Reading a Nanobody Interface with Archaeal Thioredoxin

The surface this nanobody covers on its target, an archaeal thioredoxin, is a largely hydrophobic stretch of helix with neighbouring loops and a little strand, bordered by lysines. Every structure here is computed, and every verdict on binding is a prediction drawn from a modelled interface rather than a measurement.

Target sequence: MGEIIESKDKEFKSILEKSKDKLVIVDFHHPKCFPCLLQDPVLEEVSKERDVIIAKHNVMENPRVPSVLKITSVPTLIFVKDNKVVRAKRGFTKKEKLEEIIDEIEQGGEE

Starting nanobody: QVQLQESGGGLVQAGGSLRLSCAKSGRGYSIEIMGWFRQAPGKEREFVAAIWWSDGSTNYADSVKGRFTILRDKGMNTAYLQMNSLEPEDTAVYYCAALLRRRSTGKLGAFWGQGTQVTVSS

A model of the two together, with the target as the first chain:
Amino acid sequence: MGEIIESKDKEFKSILEKSKDKLVIVDFHHPKCFPCLLQDPVLEEVSKERDVIIAKHNVMENPRVPSVLKITSVPTLIFVKDNKVVRAKRGFTKKEKLEEIIDEIEQGGEE
Amino acid sequence: QVQLQESGGGLVQAGGSLRLSCAKSGRGYSIEIMGWFRQAPGKEREFVAAIWWSDGSTNYADSVKGRFTILRDKGMNTAYLQMNSLEPEDTAVYYCAALLRRRSTGKLGAFWGQGTQVTVSS
Repeated sequence: MGEIIESKDKEFKSILEKSKDKLVIVDFHHPKCFPCLLQDPVLEEVSKERDVIIAKHNVMENPRVPSVLKITSVPTLIFVKDNKVVRAKRGFTKKEKLEEIIDEIEQGGEE
Repeated sequence: QVQLQESGGGLVQAGGSLRLSCAKSGRGYSIEIMGWFRQAPGKEREFVAAIWWSDGSTNYADSVKGRFTILRDKGMNTAYLQMNSLEPEDTAVYYCAALLRRRSTGKLGAFWGQGTQVTVSS
């Protein structure tokens, strides 16, 4: 089973290290972003169905990582495997698309 | 059973106006936020506008600021999107979306309408 955790600027490197064990999806968001709020129930459902880590990163409280990674809009999901960003998706991502992306990454991980 | 019912889409010439409506029906939920997204052919669904139900504060995508206005009628559980100065680039399926709170549990849920086509001809 997957989980949802908080990501902060100071601990971001340790969040990425978890991607060596399973796919990490970082959700860049803030509390006044309607598409971000709609994304939350989708992320909750995926975490219950897939063995992934969802790391929620509030860009208002933790602006350094978003700045370094050039995250210019929210919500933005980045997909991290083996300590590398393998996919990025801007904007609200419906469940079916999110699961499609996860499937593609897990299949491509055979390399 | 909760439903979001959209209306007001159609065909309009560039420079024209349309008003979309989205009515929430069904018992057991209260509205926290309502808003609109749109999806043009070959593009991802994008945010357009939102209104917070309690205080009426709004947020708009940059591409529609100054042309579109979102409004609410709390008594009718309805949000409106007034679209002025329409351009061919505004052509899309417009989706109503809502963040609703289930009264029995206090939990928030996301709900979507079926979409209504807006076509802006040049």

Numbering runs sequentially along each chain and follows no antibody scheme. At the start, the binder's Ile33, Phe37, Phe47, Ala50 and Ala97 gather around target Phe34. The binder's Leu99 meets target Leu37, while its Phe37, Ala110 and Trp112 cover target Leu38. Binder Trp52 rests against target Lys32, and binder Glu44 forms a salt bridge with target Lys89. All substitutions are in the binder, and each trial builds on the running best, initially this design.

Trial 1. Problem: Rate alanine 50 to valine with alanine 98 to leucine as positive, negative or null for affinity.

Solution: Strongly negative, the prediction says. Binder Ala50 in CDR2 sits against target Phe34, while Ala98 in CDR3 only grazes the target. With both enlarged, the model finds no reliable binding position. Crowding near the target's ring is plausible, though neither substitution is tested alone. Both are dropped.

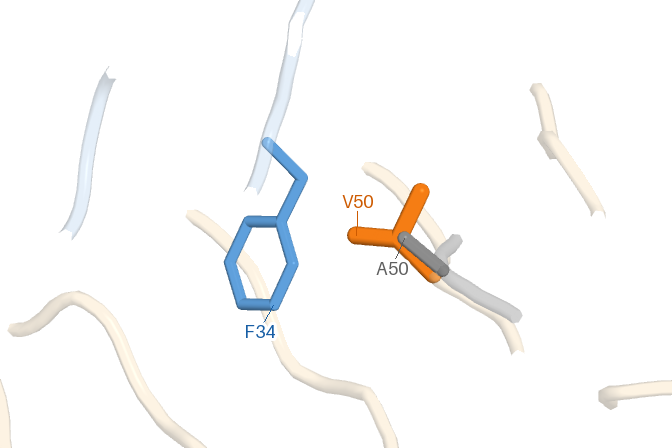
Alanine 50 to valine beside target Phe34, with the old side chain gray, the new one orange and the target blue. Throughout, dashed lines are the polar contacts of just the one model drawn; the text goes by what most predictions agree on, which may be fewer bonds.

Trial 2. Problem: Rate glycine 35 to valine, alanine 50 to glycine and leucine 99 to alanine as a modification to binding.

Solution: Neutral, by prediction. Binder Val35 in CDR1 now presses on target Phe34 and Leu38, but Gly50 scarcely reaches that phenylalanine and Ala99 lets go of target Leu37. The binder shifts, moving its Trp52 from target Lys32 to Phe34 and Leu37, and taking its Phe37 and Ala97 off the target's ring. Gains and losses seem to cancel, and the starting design stays.

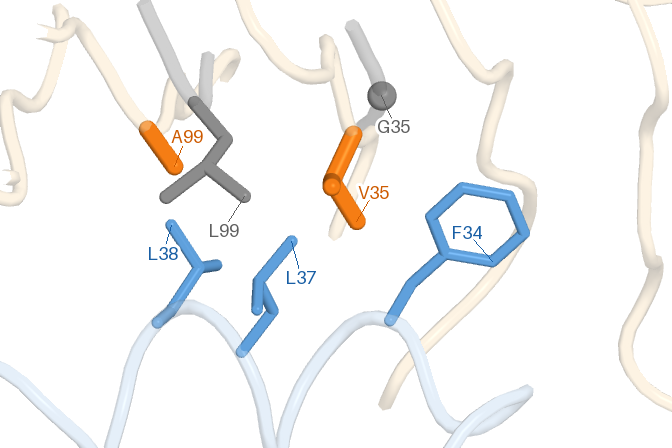
Glycine 35 to valine and leucine 99 to alanine, with target Phe34, Leu37 and Leu38.

Trial 3. Problem: Suppose someone changes glycine 35 to tyrosine, asparagine 59 to tryptophan and alanine 97 to isoleucine. Would that be an upgrade for binding?

Solution: No, a large predicted downgrade. Binder Gly35 and Ala97 both lie by target Phe34, whereas Asn59 has no steady partner. The variant cannot be placed with confidence, perhaps because the added bulk takes the space that ring needs. Nothing is kept.

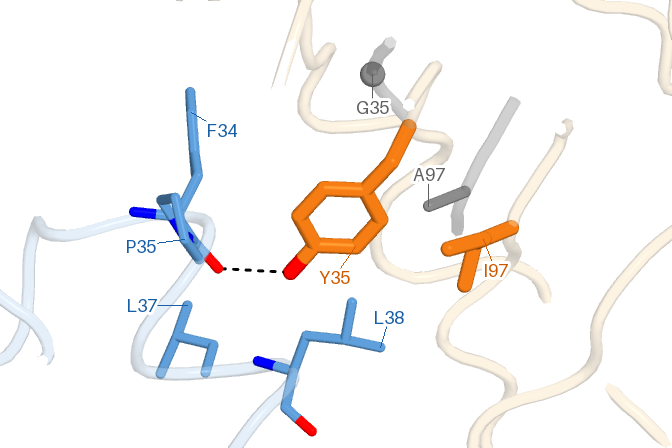
Glycine 35 to tyrosine and alanine 97 to isoleucine, with target Phe34, Pro35, Leu37 and Leu38.

Trial 4. Problem: How does a variant with methionine 34 to leucine and glycine 35 to leucine bind compared with the running best?

Solution: It is predicted to bind far more weakly. Both original CDR1 residues just brush target Phe34, and the variant yields no dependable complex. Replacing methionine with leucine changes size little, so the new side chain at binder position 35 is the likelier cause. The starting design stands.

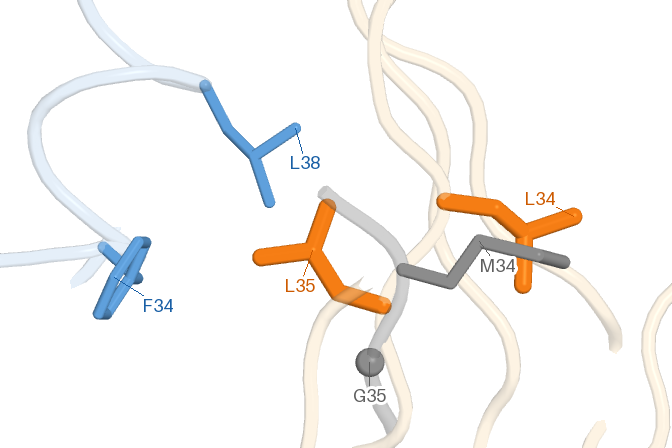
Glycine 35 to leucine and methionine 34 to leucine, with target Phe34 and Leu38.

Trial 5. Problem: Is tryptophan 52 to phenylalanine with aspartate 55 to glutamate positive, negative or null for affinity?

Solution: Negative, as computed. In CDR2, Phe52 rests on target Lys32 as the tryptophan does, and Glu55 grazes that lysine where the aspartate has no steady contact. These contacts do not explain the loss. The pair is set aside.

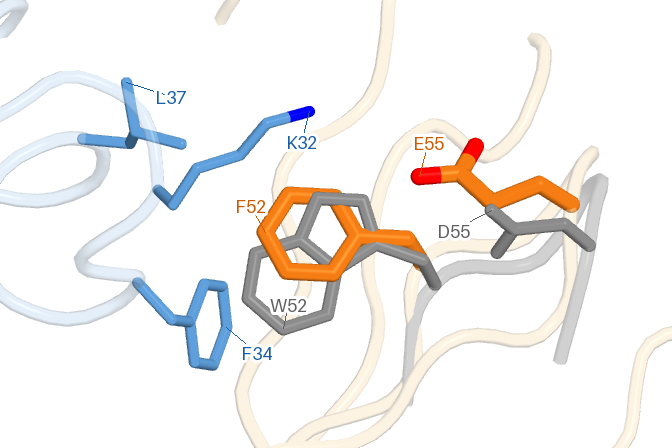
Tryptophan 52 to phenylalanine and aspartate 55 to glutamate, with target Lys32, Phe34 and Leu37.

Trial 6. Problem: Rate isoleucine 33 to threonine, glycine 35 to phenylalanine, asparagine 59 to tryptophan and alanine 97 to proline as a modification to binding.

Solution: Very harmful, in the model. Binder Ile33 and Ala97 lie against target Phe34 beforehand, and afterwards no convincing arrangement emerges. A ring at binder position 35 may compete with the target's, and proline may strain the backbone, but the causes cannot be separated. None carries forward.

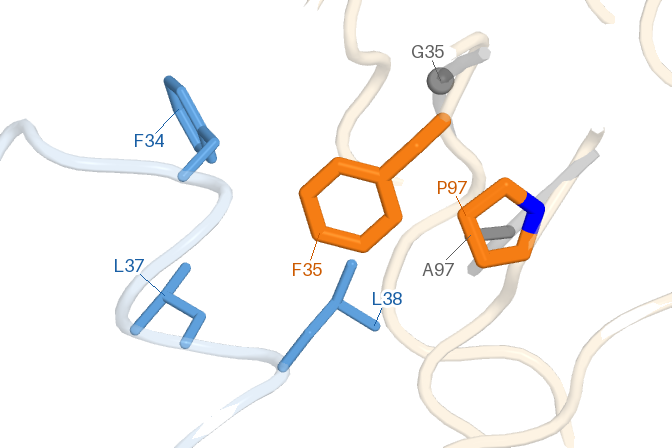
Glycine 35 to phenylalanine and alanine 97 to proline, with target Phe34, Leu37 and Leu38.

Trial 7. Problem: Suppose we change isoleucine 33 to glutamate, methionine 34 to threonine, glycine 35 to tyrosine and leucine 99 to phenylalanine. Is that an upgrade?

Solution: No, a steep downgrade in predicted binding. The original CDR1 residues border target Phe34, and binder Leu99 covers target Leu37. The variant's placement is uncertain, possibly because it brings both charge and bulk to a snug hydrophobic site. We keep the starting design.

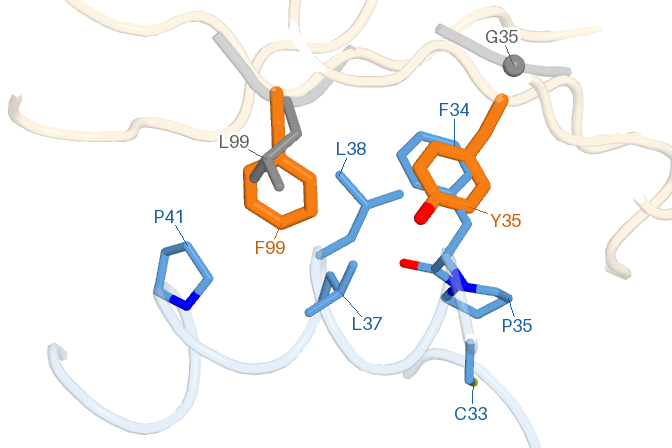
Leucine 99 to phenylalanine and glycine 35 to tyrosine, laid onto the earlier pose near target Phe34, Leu37 and Leu38.

Trial 8. Problem: Describe how a variant with isoleucine 33 to alanine and tryptophan 52 to phenylalanine binds compared with the running best.

Solution: It is predicted to bind more tightly. Binder Ala33 still touches target Phe34, and Phe52 now spans target Lys32, Phe34 and Leu37. Elsewhere, binder Asp55 gains a salt bridge with target Lys32, binder Asn59 hydrogen bonds to the backbone of target Phe34, and binder Leu99 reaches that residue too. Phe52 brings no such gain in trial 5, so it may need the room Ala33 leaves, the retained Asp55, or both. This becomes the running best.

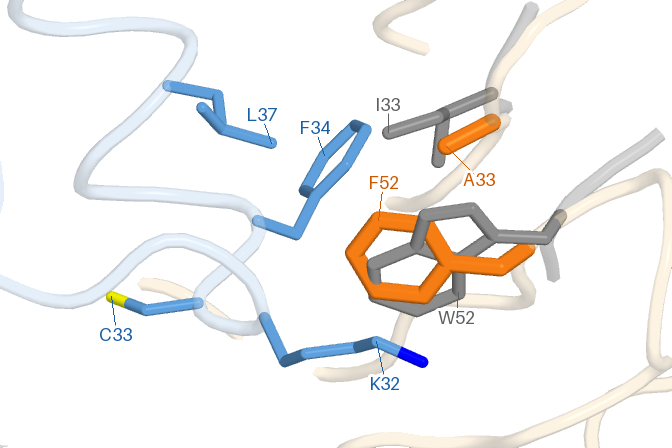
Tryptophan 52 to phenylalanine and isoleucine 33 to alanine, with target Lys32, Cys33, Phe34 and Leu37.

Trial 9. Problem: Rate methionine 34 to isoleucine, alanine 50 to leucine, phenylalanine 52 to tyrosine and alanine 110 to isoleucine as positive, negative or null for affinity.

Solution: Negative, by a wide computed margin. Binder Ala50 and Phe52 both touch target Phe34, and Ala110 skims target Leu38 and Pro41. No trustworthy complex survives the changes. As in trial 1, extra bulk at binder position 50 is a suspect, though unproven. The running best is unchanged.

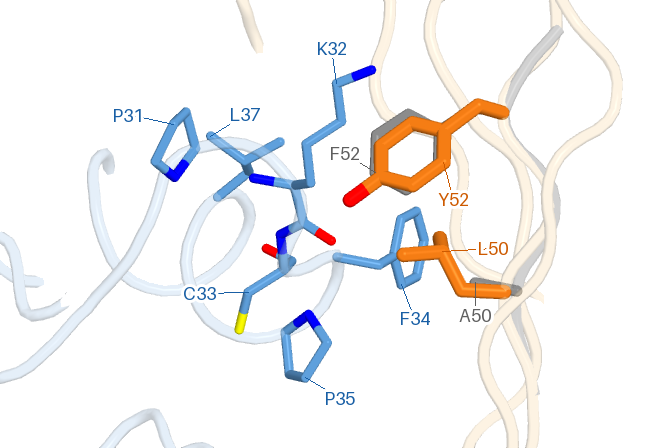
Phenylalanine 52 to tyrosine and alanine 50 to leucine, overlaid on the earlier pose near target Lys32, Phe34 and Leu37.

Trial 10. Problem: Rate methionine 34 to tyrosine with phenylalanine 52 to leucine as a modification to binding.

Solution: Predicted to be very harmful. Binder Tyr34 only brushes the target, like the methionine, but Leu52 loses the ring's hold on target Lys32, Phe34 and Leu37. The binder's Asp55 salt bridge and Asn59 hydrogen bond vanish, and its Lys107 nears the like charge of target Lys48. The flat ring may be what seats CDR2 for its polar contacts. Neither substitution is kept.

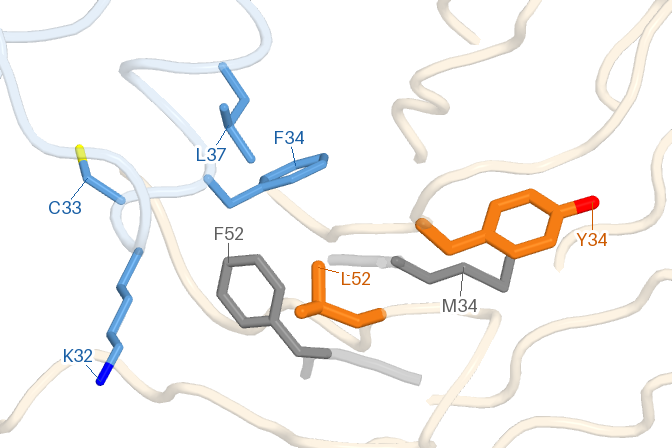
Phenylalanine 52 to leucine and methionine 34 to tyrosine, with target Lys32, Cys33, Phe34 and Leu37.

Trial 11. Problem: Would glycine 35 to lysine, asparagine 59 to tyrosine, alanine 97 to glycine and leucine 99 to tyrosine be an upgrade for binding?

Solution: No, a large downgrade is expected. The changes replace binder Asn59, with its hydrogen bond, and Leu99, which covers target Phe34, Leu37 and Leu38. The model cannot settle on a complex. Burying a lysine beside target Phe34 could also be costly. All are discarded.

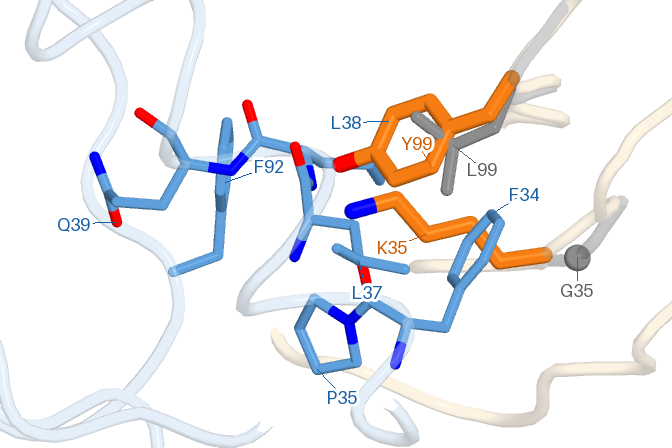
Leucine 99 to tyrosine and glycine 35 to lysine, laid onto the earlier pose near target Phe34, Leu37 and Leu38.

Trial 12. Problem: How does a variant with glutamate 32 to tyrosine, tryptophan 53 to phenylalanine and serine 57 to isoleucine bind compared with the running best?

Solution: More tightly, as modelled. None of the original residues touches the target steadily. Now Ile57 in CDR2 lies against target Lys32, Tyr32 in CDR1 grazes target Lys32 and Leu37, and binder Phe53 remains without a partner. Lysine has a long hydrocarbon stem, which plausibly suits isoleucine, although the gain belongs to the group. All three enter the running best.

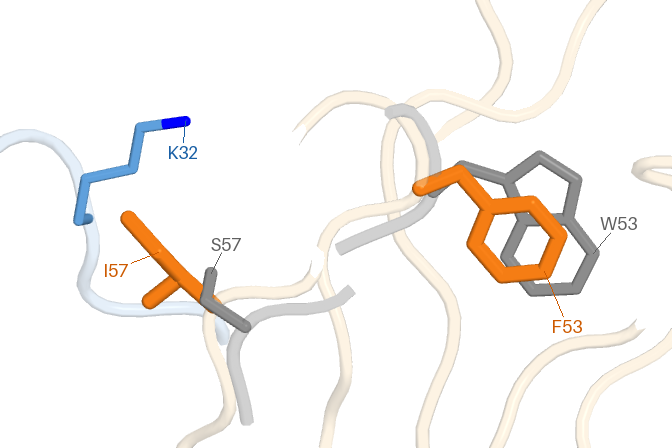
Serine 57 to isoleucine and tryptophan 53 to phenylalanine, with target Lys32.

Trial 13. Problem: Rate tyrosine 32 to phenylalanine, phenylalanine 52 to isoleucine, asparagine 59 to glycine and leucine 99 to isoleucine as positive, negative or null for affinity.

Solution: Strongly negative, by prediction. Binder Phe32 settles on target Leu37, and Ile99 keeps the leucine's partners. However, binder positions 52 and 57 lose their packing, and Gly59 cannot make the asparagine's hydrogen bonds to the backbone of target Lys32 and Phe34. The CDR2 losses probably dominate, and the variant is dropped.

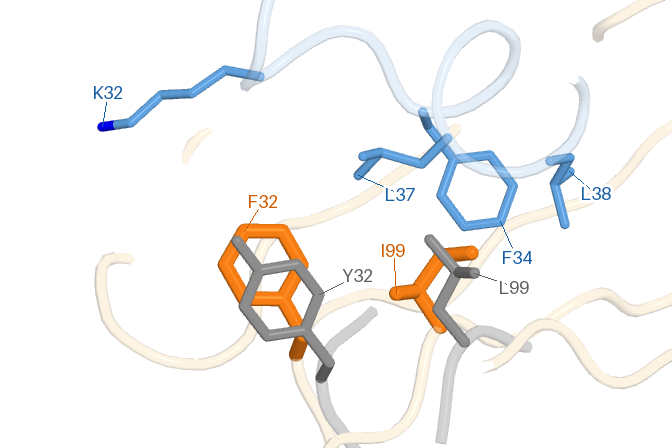
Leucine 99 to isoleucine and tyrosine 32 to phenylalanine, with target Lys32, Phe34, Leu37 and Leu38.

Trial 14. Problem: Rate alanine 33 to phenylalanine with leucine 99 to methionine as a modification to binding.

Solution: Very harmful, as computed. Both binder positions leave target Phe34: Phe33 lies on target Leu37 and Leu38, and Met99 on those and Pro41. Binder Phe37 also loses target Phe34. Binder Asn59 gains packing there, but its hydrogen bond to target Lys32 goes, as does the Ile57 contact. The larger residue at position 33 may push the partners out of register. Neither is retained.

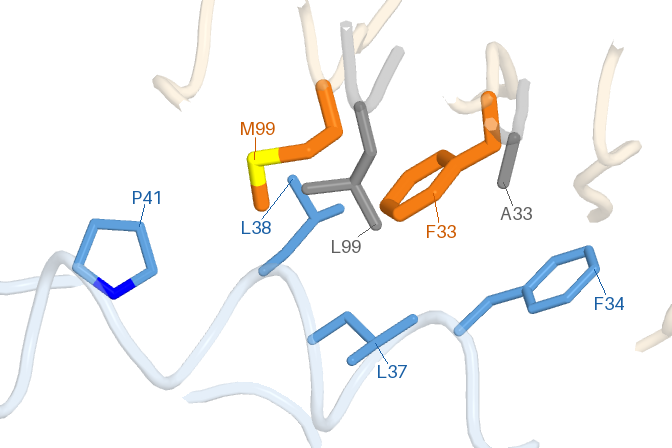
Leucine 99 to methionine and alanine 33 to phenylalanine, with target Phe34, Leu37, Leu38 and Pro41.

Trial 15. Problem: Suppose someone changes methionine 34 to leucine, alanine 50 to glycine, lysine 107 to arginine and alanine 110 to aspartate. Would that be an upgrade?

Solution: Yes, an upgrade in predicted binding. Asp110 in CDR3 rests on target Pro41, which the alanine only skims, and framework Arg45 comes against target Lys94 despite their like charges. Binder Gly50 eases away from target Phe34, Leu34 still just brushes it, and Arg107, like the lysine, has no steady contact. Longer reach at position 110 or extra room at 50 might help, but neither is isolated. All four join the running best.

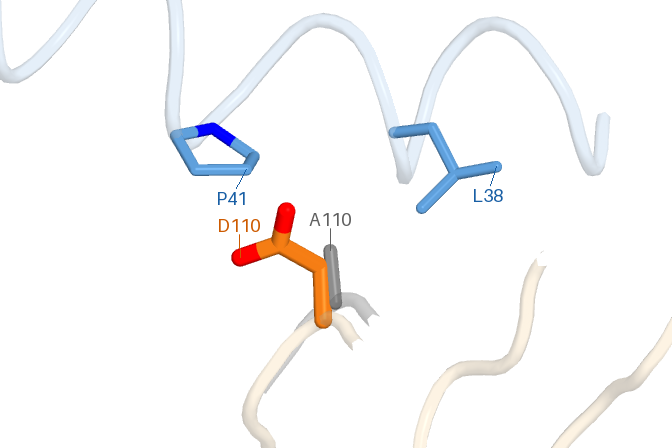
Alanine 110 to aspartate, with target Leu38 and Pro41.

Trial 16. Problem: Describe how a variant with glycine 50 to tyrosine, asparagine 59 to tryptophan, alanine 97 to isoleucine and aspartate 110 to methionine binds compared with the running best.

Solution: It is expected to bind far more weakly. Binder Gly50 and Ala97 lightly flank target Phe34, Asn59 bonds to the target's backbone, and Asp110 meets target Pro41. Replacing them leaves no credible placement, plausibly because the hollow for the target's ring is filled. The running best holds.

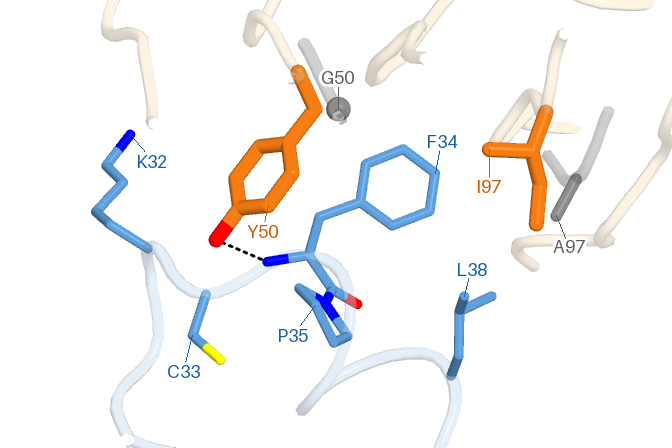
Glycine 50 to tyrosine and alanine 97 to isoleucine, near target Lys32, Phe34, Pro35 and Leu38.

Trial 17. Problem: Is alanine 33 to tryptophan with aspartate 55 to tyrosine positive, negative or null for affinity?

Solution: Strongly negative, in the model. Binder Ala33 fits against target Phe34, and Asp55 pairs with target Lys32. The variant has no well-defined complex. Tryptophan probably crowds the first site, and tyrosine lacks the charge for the second. Both are rejected.

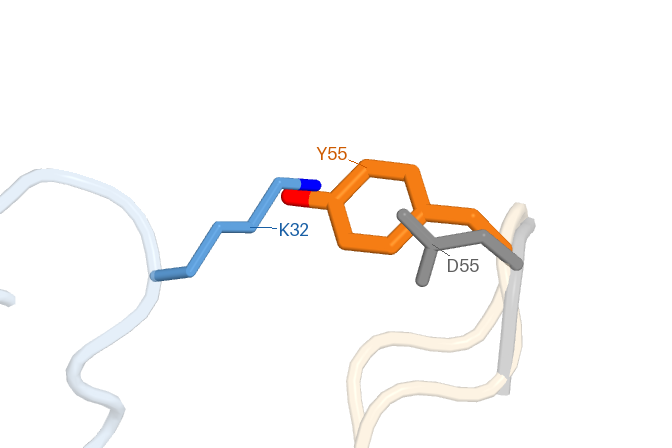
Aspartate 55 to tyrosine, overlaid on the earlier pose beside target Lys32.

The overall best is the design from trial 15, which also carries the substitutions of trials 8 and 12. It differs from the start by Tyr32, Ala33, Leu34, Gly50, Phe52, Phe53, Ile57, Arg107 and Asp110. Its interface is modelled with confidence, and its predicted binding is far better than the starting design's.

Final nanobody: QVQLQESGGGLVQAGGSLRLSCAKSGRGYSIYALGWFRQAPGKEREFVAGIFFSDGITNYADSVKGRFTILRDKGMNTAYLQMNSLEPEDTAVYYCAALLRRRSTGRLGDFWGQGTQVTVSS

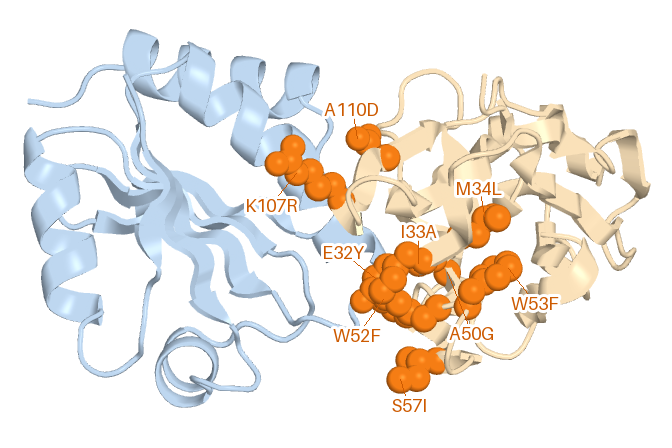
The whole final complex, with the target pale blue, the binder pale orange and the side chains that differ from the start as orange spheres.

What, then, does this target want? The predictions favor a hydrophobic hollow with room for its Phe34, lined by the binder's Ala33, Phe37, Phe47, Phe52 and Leu99, with small residues at binder positions 35, 50 and 97. Around target Lys32, they favor an aspartate at binder position 55 for the charge, an isoleucine at 57 for packing and an asparagine at 59 for the backbone. Binder Asp110 covers target Pro41. The framework contacts, Trp112 with target Leu38 and Phe92 and Glu44 with target Lys89, persist but are never tested by substitution.

The predictions disfavor aromatic residues at binder position 33, anything larger than alanine tried at 50, and leucine or isoleucine in place of the ring at 52. At position 35, valine is tolerated when positions 50 and 99 shrink too, but every variant with something larger fares badly. Because the substitutions come in groups, these preferences are inferences, and together they favor leaving space for the target's phenylalanine and building contacts around it.